Researcher: Which surface of the target does this binder cover? The target is GrpE from Rhodospirillales, and the binder is an 82-residue miniprotein.

The target sequence is: MSEQTAAAPDAAPPQEDLTPEQALHAANERVAALEAELAEMKERWMRAEAENANVRNRARKDIDDTRQYAVQKFATDVVETAENLKRGIDSLPPASDDQPAIVSKIREGLDSMERSFVGTLERNGIKRTDPVGQPFDPNLHQAMQEQETETHAPGTVLQAWSQAWTLNGRLLRPAMVVVAKAPAAELTGPAKG

The starting binder is: SDDSDIKSFFLFFLLFVLFQLFKILKDPEEELEEVLEEFDSEDDEEIEEEAEEEVEDLQKPIKIAKQLASQTTSQIKKFLNQ

Backbone model:
Amino acid sequence: MSEQTAAAPDAAPPQEDLTPEQALHAANERVAALEAELAEMKERWMRAEAENANVRNRARKDIDDTRQYAVQKFATDVVETAENLKRGIDSLPPASDDQPAIVSKIREGLDSMERSFVGTLERNGIKRTDPVGQPFDPNLHQAMQEQETETHAPGTVLQAWSQAWTLNGRLLRPAMVVVAKAPAAELTGPAKG
Amino acid sequence: SDDSDIKSFFLFFLLFVLFQLFKILKDPEEELEEVLEEFDSEDDEEIEEEAEEEVEDLQKPIKIAKQLASQTTSQIKKFLNQ
Repeated sequence: MSEQTAAAPDAAPPQEDLTPEQALHAANERVAALEAELAEMKERWMRAEAENANVRNRARKDIDDTRQYAVQKFATDVVETAENLKRGIDSLPPASDDQPAIVSKIREGLDSMERSFVGTLERNGIKRTDPVGQPFDPNLHQAMQEQETETHAPGTVLQAWSQAWTLNGRLLRPAMVVVAKAPAAELTGPAKG
Repeated sequence: SDDSDIKSFFLFFLLFVLFQLFKILKDPEEELEEVLEEFDSEDDEEIEEEAEEEVEDLQKPIKIAKQLASQTTSQIKKFLNQ
């Protein structure tokens, strides 16, 4: 039955020598001390709870930051490797009729590998984009030079010194491009509308 | 001969590419090890779950780098057999 015992304080001092007024005063002092102790423990508990929340929030942010850094670092490094592969392929002598068969086989093997390499990256969200013939886009391109031309509209990309790379749509590396510019003779004449 | 020099140059070039891929693999593997140590020491279920998500995200770069290394190794073997 009852979880409650009738024996309230079993460690009470020998207060039987006290007057009723003295026992009441001692009990009131003990209640006040216990209430102060409870308030102090409540403050310690609330402070510890707040600190636990701060530690949890910091740990969550650190995990998110580590994940984002690792993915972007990987993508940057593998793009540099892909660019090195392309530069190595581009260092082959131009095709000629008197090239040895081994050079032709090397060229074919490296071209096949480069396609597989870039294809693997593309399937995983790391895409290469050729800017030539497109309008200059400051979100994807970096203009290295402007070239006067009559054959293309001003602001058209004439050639690329490197290509643009993105990770899931986010720019990793801008294309380095040459952009079309109006010929100087048109700049000295009446403005074109 | 000139043919032997060209073959040797591009074999060395592919070994360099393979070395770069191994370097790329090393960083995610080290981060994975650090996350696993943190996971073993954590009592908080919410932080433990977020650490498991990081493990999964690090495994994808490792898989891609191993695929690229396998492609490079295959081409090196083809050059050695010619």

Modeller: The binder's two helices cover a long, mostly helical surface. At one end, target Arg56, Arg60 and Arg67 form a charged stretch around Ile63. Farther along, the target presents hydrophobic side chains, including Phe74, Val78, Ile106, Leu110, Met113 and Phe117. All structures and binding effects here are computed, and only experiments could confirm them.

Researcher: With the starting binder as the working design, what does L21F do?

Modeller: Binder Leu21, in the first helix, rests against target Phe117. The replacement is predicted to be severely damaging. No reliable binding pose emerges, so I can only infer that the rigid ring is too bulky for the space leucine fills.

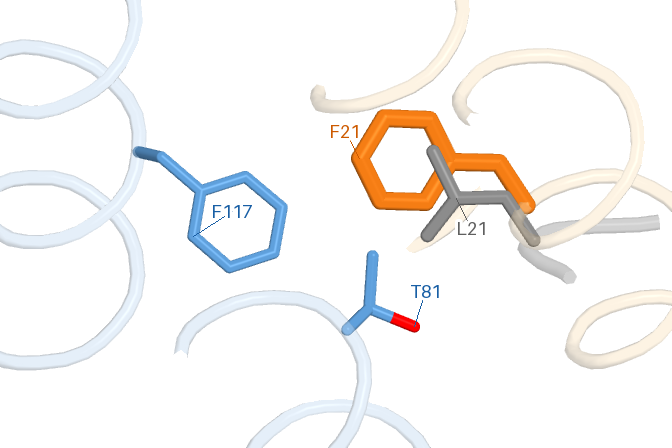
L21F beside target Thr81 and Phe117, with the old side chain gray, the new one orange and target residues blue. Only one of the repeated predictions is pictured each time, with dashes for its possible hydrogen bonds; a bond that most other predictions lack is treated as absent in the text.

Researcher: What about Q71N, in the second helix?

Modeller: Binder Gln71 touches target Ser116 and hydrogen bonds to Thr120 and the backbone of Phe117. This candidate underperforms in silico, and its placement on the target is uncertain. Asparagine keeps the amide but is one carbon shorter, which may put those hydrogen bonds out of reach.

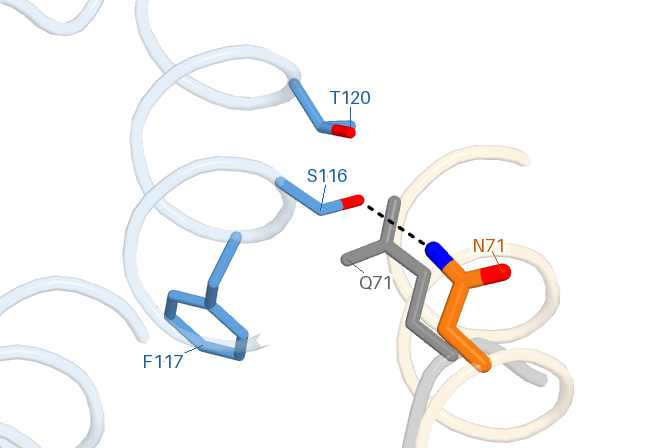
Q71N with target Ser116, Phe117 and Thr120.

Researcher: How does E46G fare?

Modeller: Binder Glu46, near the start of the second helix, forms a salt bridge with target Arg60. The predicted loss is large, and there is no dependable complex to inspect. Glycine removes the charge and also tends to loosen helices, so either effect could contribute.

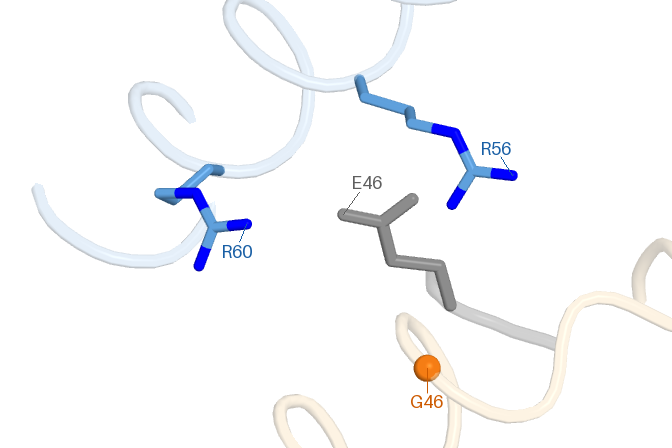
E46G near target Arg56 and Arg60.

Researcher: And the pair F10W/L68T?

Modeller: In the binder's first helix, Phe10 meets target Leu92, Ile106 and Leu110. In its second, Leu68 meets target Phe117 and Thr120. The predicted effect is strongly negative, with no convincing pose. Tryptophan might crowd its site, while threonine offers less hydrophobic surface than leucine, but this candidate cannot separate the two.

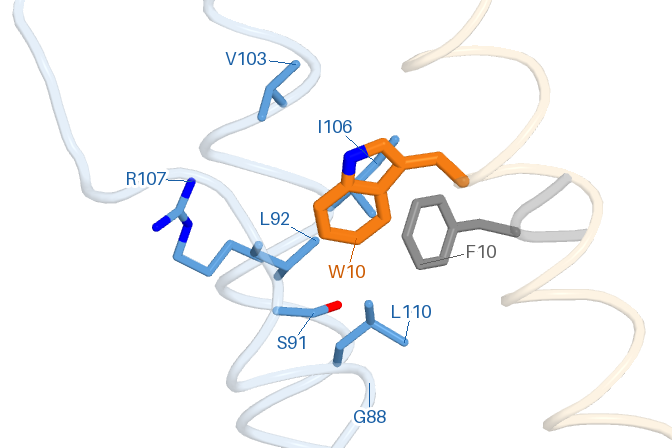
F10W among target residues including Leu92, Val103, Ile106 and Leu110.

Researcher: What happens with K7Q/L14N, both in the first helix?

Modeller: Binder Lys7 only grazes target Ile106, whereas binder Leu14 lies against target Leu110 and Met113. The pair underperforms badly in silico and yields no trustworthy complex. A polar amide facing that greasy patch is a plausible cause, although neither replacement is isolated. The starting binder remains the working design.

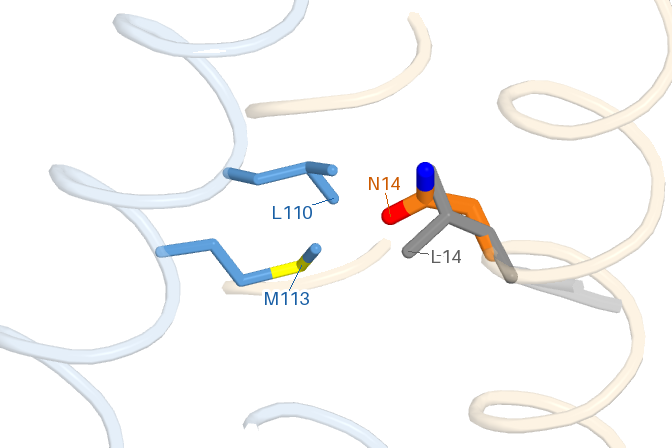
L14N facing target Leu110 and Met113.

Researcher: How about K7R/E54L?

Modeller: Binder Lys7 has that glancing contact with target Ile106, and binder Glu54, in the second helix, leans on target Ile63. Together the replacements bring a large predicted gain, and this becomes the working design. Binder Leu54 touches target Ile63, Thr66 and Arg67, while binder Arg7 just brushes target Ile102 and Ile106.

Elsewhere, binder Gln82 reaches target Lys105, binder Ile24 leaves target Val78, and binder Glu53 loses its salt bridge to target Arg67. Leucine probably suits the nonpolar surface formed by isoleucine and the arginine's carbon chain, but the credit belongs to the pair.

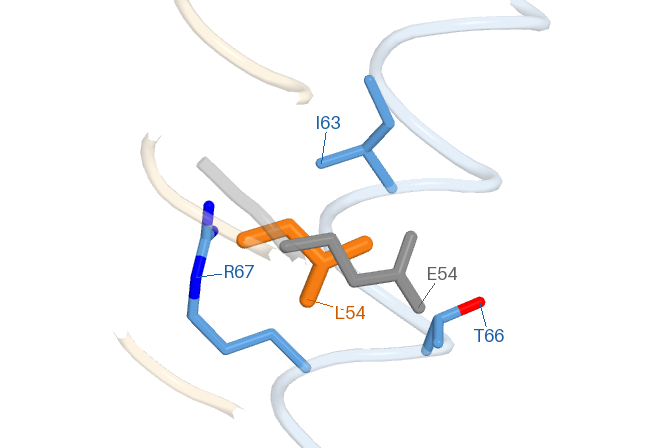
E54L with target Ile63, Thr66 and Arg67.

Researcher: With K7R/E54L carried forward, what does L68V do?

Modeller: Binder Leu68 sits against target Phe117 and Thr120. Valine there is predicted to be highly damaging, and the binder has no well-defined placement. Being shorter and branched next to the backbone, valine may fail to fill the same space.

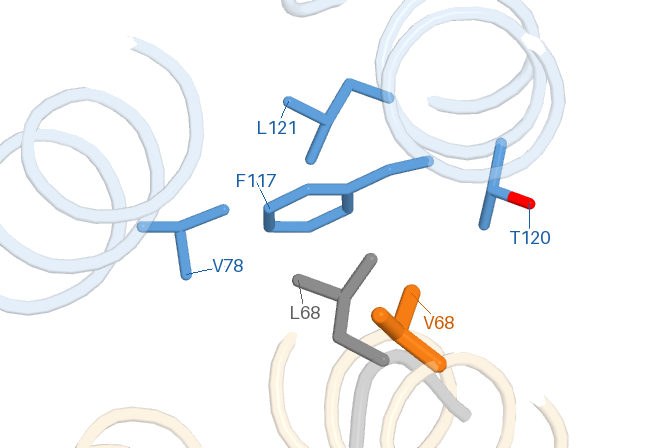
L68V amid target Val78, Phe117, Thr120 and Leu121.

Researcher: And I64W, one helical turn away?

Modeller: Binder Ile64 contacts target Phe74 and Asn124. A large predicted loss follows the replacement. Without a credible pose the cause is uncertain, but the broad indole ring may not fit between the helices.

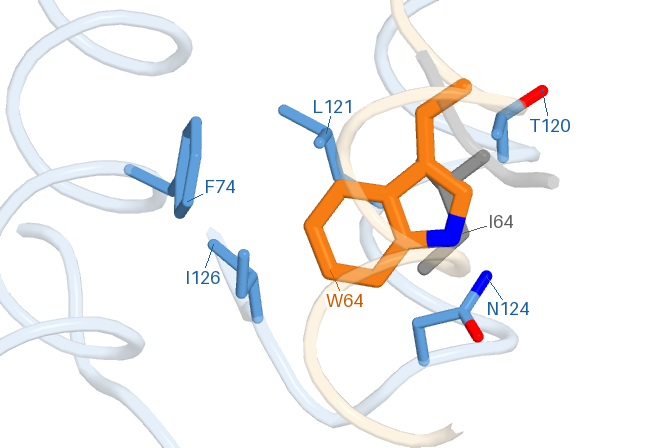
I64W with target Phe74, Thr120, Leu121, Asn124 and Ile126.

Researcher: What is the prediction for L68K?

Modeller: This replaces the binder leucine lying on target Phe117 and Thr120, and the predicted effect is sharply negative. No bound arrangement can be trusted. Lysine is long enough, but it lacks leucine's branched shape and would probably bring a charge into nonpolar surroundings.

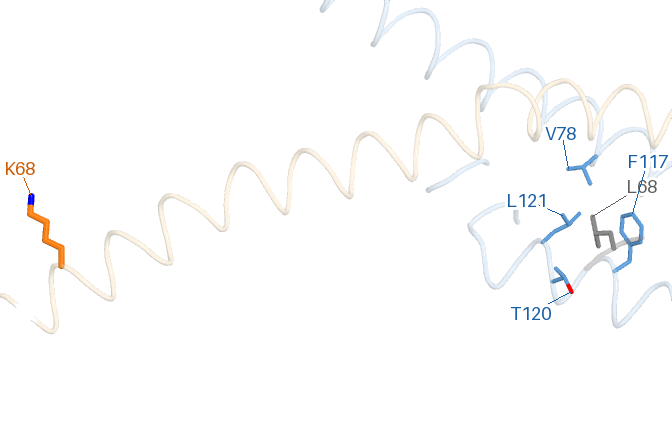
L68K, laid onto the earlier design's pose, with target Val78, Phe117, Thr120 and Leu121.

Researcher: What does D57H change?

Modeller: Binder Asp57, in the second helix, lies against target Arg67 and forms a salt bridge with it. Histidine is predicted to be tolerated, with little overall change. It keeps the contact without the salt bridge, suggesting that this charge pair is dispensable. The working design retains Asp57.

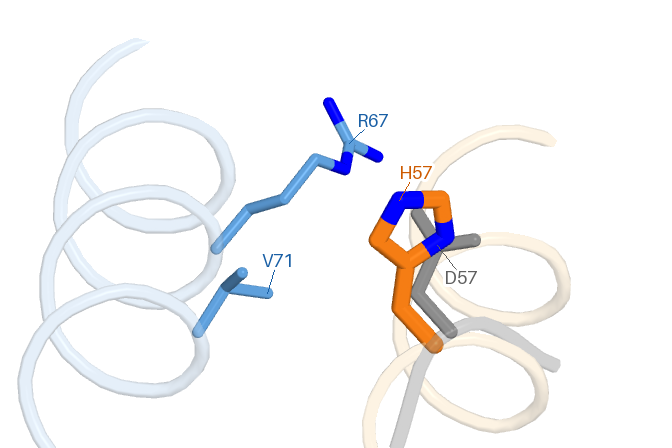
D57H beside target Arg67 and Val71.

Researcher: How does L68I compare with the working design?

Modeller: Binder Leu68, on target Phe117 and Thr120, gives way to its isomer. The candidate underperforms by a wide margin in silico. Binder Ile68 still touches target Phe117 but no longer Thr120. Binder Leu21 also loses target Thr81 and Phe117, and binder Gln71 loses its hydrogen bond to the Phe117 backbone, although binder Ile24 regains target Val78.

Size and hydrophobicity hardly change, so this site seems to depend on leucine's particular shape. That would also fit the valine and lysine results, and the pair containing threonine.

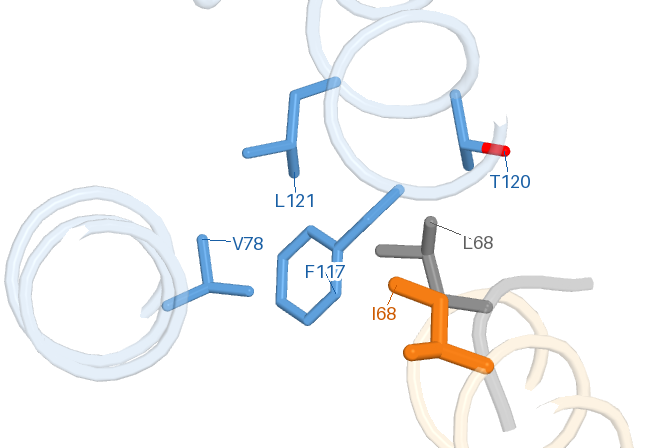
L68I amid target Val78, Phe117, Thr120 and Leu121.

Researcher: What about I24Y/E46K?

Modeller: Binder Ile24, in the first helix, touches target Phe74 and Asp77, and binder Glu46 pairs with target Arg60. The combination is predicted to be very damaging and gives no reliable pose. Tyrosine may be too large, and lysine may repel the arginine. Losing the acid is a feature shared with E46G, but either replacement could be responsible here.

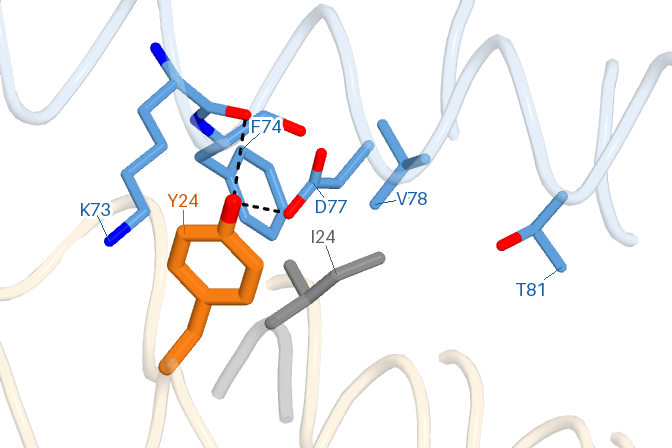
I24Y with target Lys73, Phe74, Asp77, Val78 and Thr81.

Researcher: And D3A/Q75N?

Modeller: Binder Asp3, near the amino terminus, touches target Ile102, while binder Gln75, in the second helix, covers target Gly109 and Met113. The predicted effect is roughly neutral, and neither replacement is kept.

Binder Ala3 meets target Pro100 instead, and binder Asn75 retains only target Met113. Binder Phe10 picks up target Gly88, while binder Leu21 and Gln82 lose target Thr81 and Lys105, respectively. Both edited positions lie toward one end of the interface, where small rearrangements may be easier to absorb.

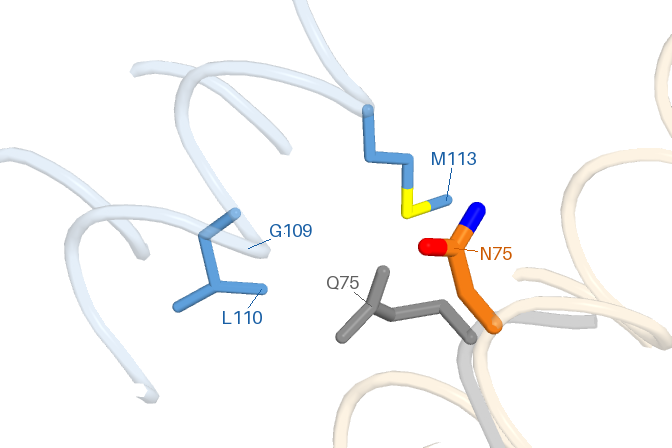
Q75N near target Gly109, Leu110 and Met113.

Researcher: What happens with L54D?

Modeller: Binder Leu54 lies across target Ile63, Thr66 and Arg67. Aspartate produces a large predicted loss. It forms a salt bridge with target Arg67, but gives up Ile63 and Thr66 and sits near the target's negatively charged Asp64. Binder Leu21 and Ile47 also lose target Thr81 and Ala59, respectively. Nonpolar coverage seems more valuable here than a salt bridge, which supports a role for leucine in the earlier K7R/E54L result.

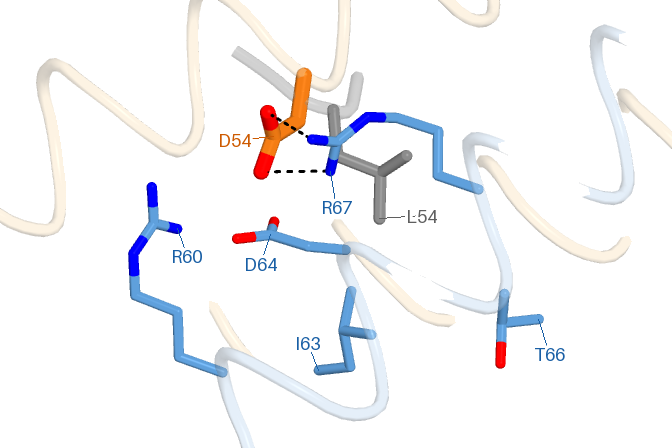
L54D with target Arg60, Ile63, Asp64, Thr66 and Arg67.

Researcher: How does P61N fare?

Modeller: Binder Pro61 sits within the second helix, against target Phe74. The replacement is predicted to be advantageous and joins the working design. Asn61 keeps the same partner. Elsewhere, binder Ile24, Glu46 and Glu50 gain packing against target Val78, Arg60 and Ile63, respectively, though Glu50 loses its salt bridge to Arg60. Proline cannot donate a backbone hydrogen bond, so removing it may let the helix settle more comfortably along the target.

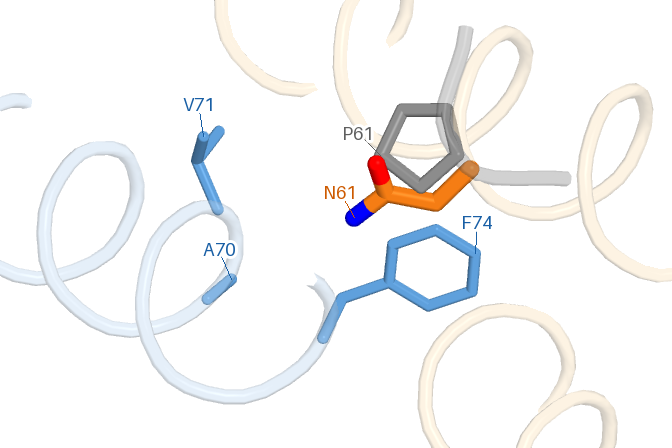
P61N beside target Ala70, Val71 and Phe74.

Researcher: With P61N included, what does L14R/F16M do?

Modeller: In the binder's first helix, Leu14 contacts target Leu110 and Met113, and binder Phe16 skims target Asn84. The predicted effect is negative. Neither new side chain holds a consistent contact with the target.

Binder Phe13 reaches target Leu110, and binder Gln20 hydrogen bonds to target Thr81, which binder Leu21 leaves. Binder Gln71 stops packing against target Ser116 and moves its backbone hydrogen bond there from Phe117. As with the pair containing L14N, losing a hydrophobic side chain at binder position 14 is a likely cause, but it is not isolated.

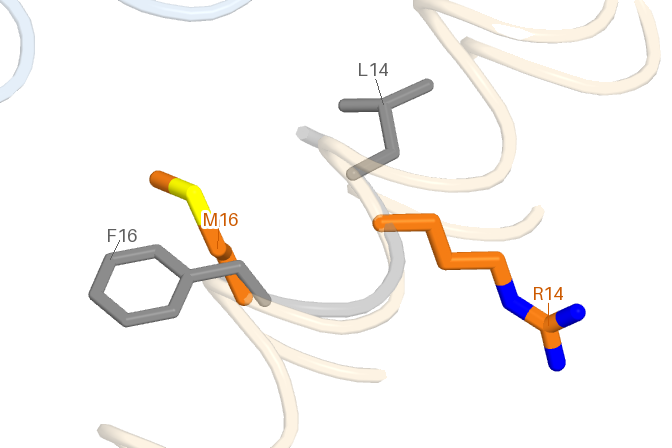
L14R/F16M, with the old binder laid onto the new pose and no target residue close enough to be drawn.

Researcher: What about E50D/Q82L?

Modeller: Binder Glu50, in the second helix, touches target Arg60 and Ile63 and lies near the like-charged Asp64. The binder's terminal Gln82 touches target Lys105. This candidate performs about the same in silico and is not adopted. Binder Asp50 forms a salt bridge with target Arg60 and keeps Ile63, while binder Leu82 touches target Ile102 as well as Lys105. These added contacts bring no evident benefit, perhaps because they are exposed to water.

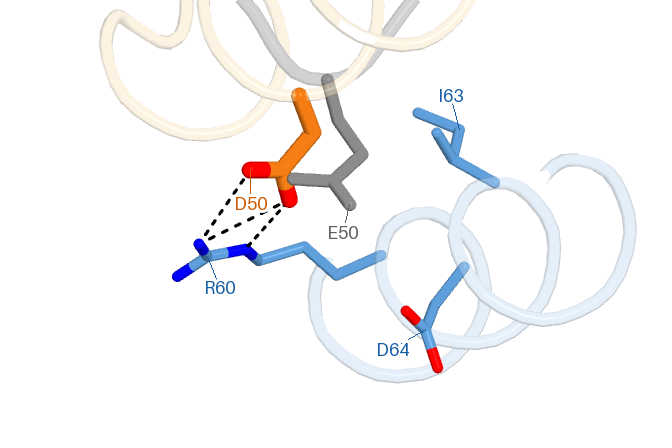
E50D with target Arg60, Ile63 and Asp64.

Researcher: And T72V?

Modeller: Binder Thr72, in the second helix, rests on target Met113. Valine is predicted to be tolerated, without a clear gain, so threonine stays. Binder Val72 touches both target Met113 and Phe117, and binder Gln71 adds a hydrogen bond to the backbone of target Ser116. Valine and threonine have similar shapes, which may matter more here than the hydroxyl group.

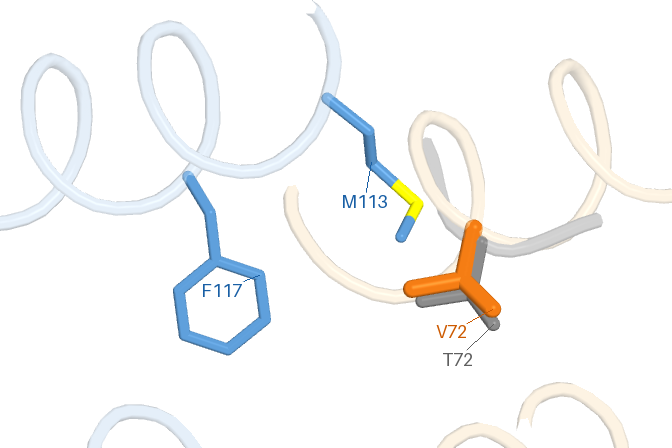
T72V beside target Met113 and Phe117.

Researcher: Which design comes out best overall?

Modeller: The one carrying K7R/E54L/P61N. It far outperforms the starting binder in silico, and its interface is predicted with confidence.

Its sequence is: SDDSDIRSFFLFFLLFVLFQLFKILKDPEEELEEVLEEFDSEDDEEIEEEAEELVEDLQKNIKIAKQLASQTTSQIKKFLNQ

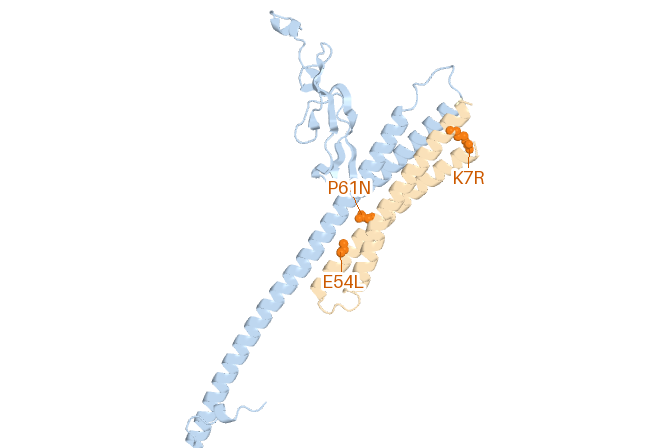
The whole final complex, with the target pale blue, the binder pale orange and the side chains changed by K7R/E54L/P61N as orange spheres.

Researcher: What does this target want from a binder?

Modeller: The predictions favor closely fitted aliphatic side chains around target Phe74 and Phe117: leucine at binder positions 21 and 68, and isoleucine at 64. Beside them, binder Gln71 appears to supply the reach needed for hydrogen bonding. Binder Phe10, Leu14 and Ile24 extend the hydrophobic face, although the evidence for them comes only from paired replacements.

Along the charged stretch, the predictions favor glutamate at binder position 46, facing target Arg60, and leucine at 54, covering target Ile63. They also prefer asparagine to proline at binder position 61. There appears to be some freedom at binder positions 3, 50, 57, 72, 75 and 82.

On the binder, they argue against large aromatic rings at 21 and 64, departures from leucine's shape at 68, a shorter amide at 71, glycine at 46, aspartate at 54 and probably polar or charged residues at 14. An extra contact or salt bridge does not by itself bring a predicted gain, so preserving the fit of the hydrophobic face comes first.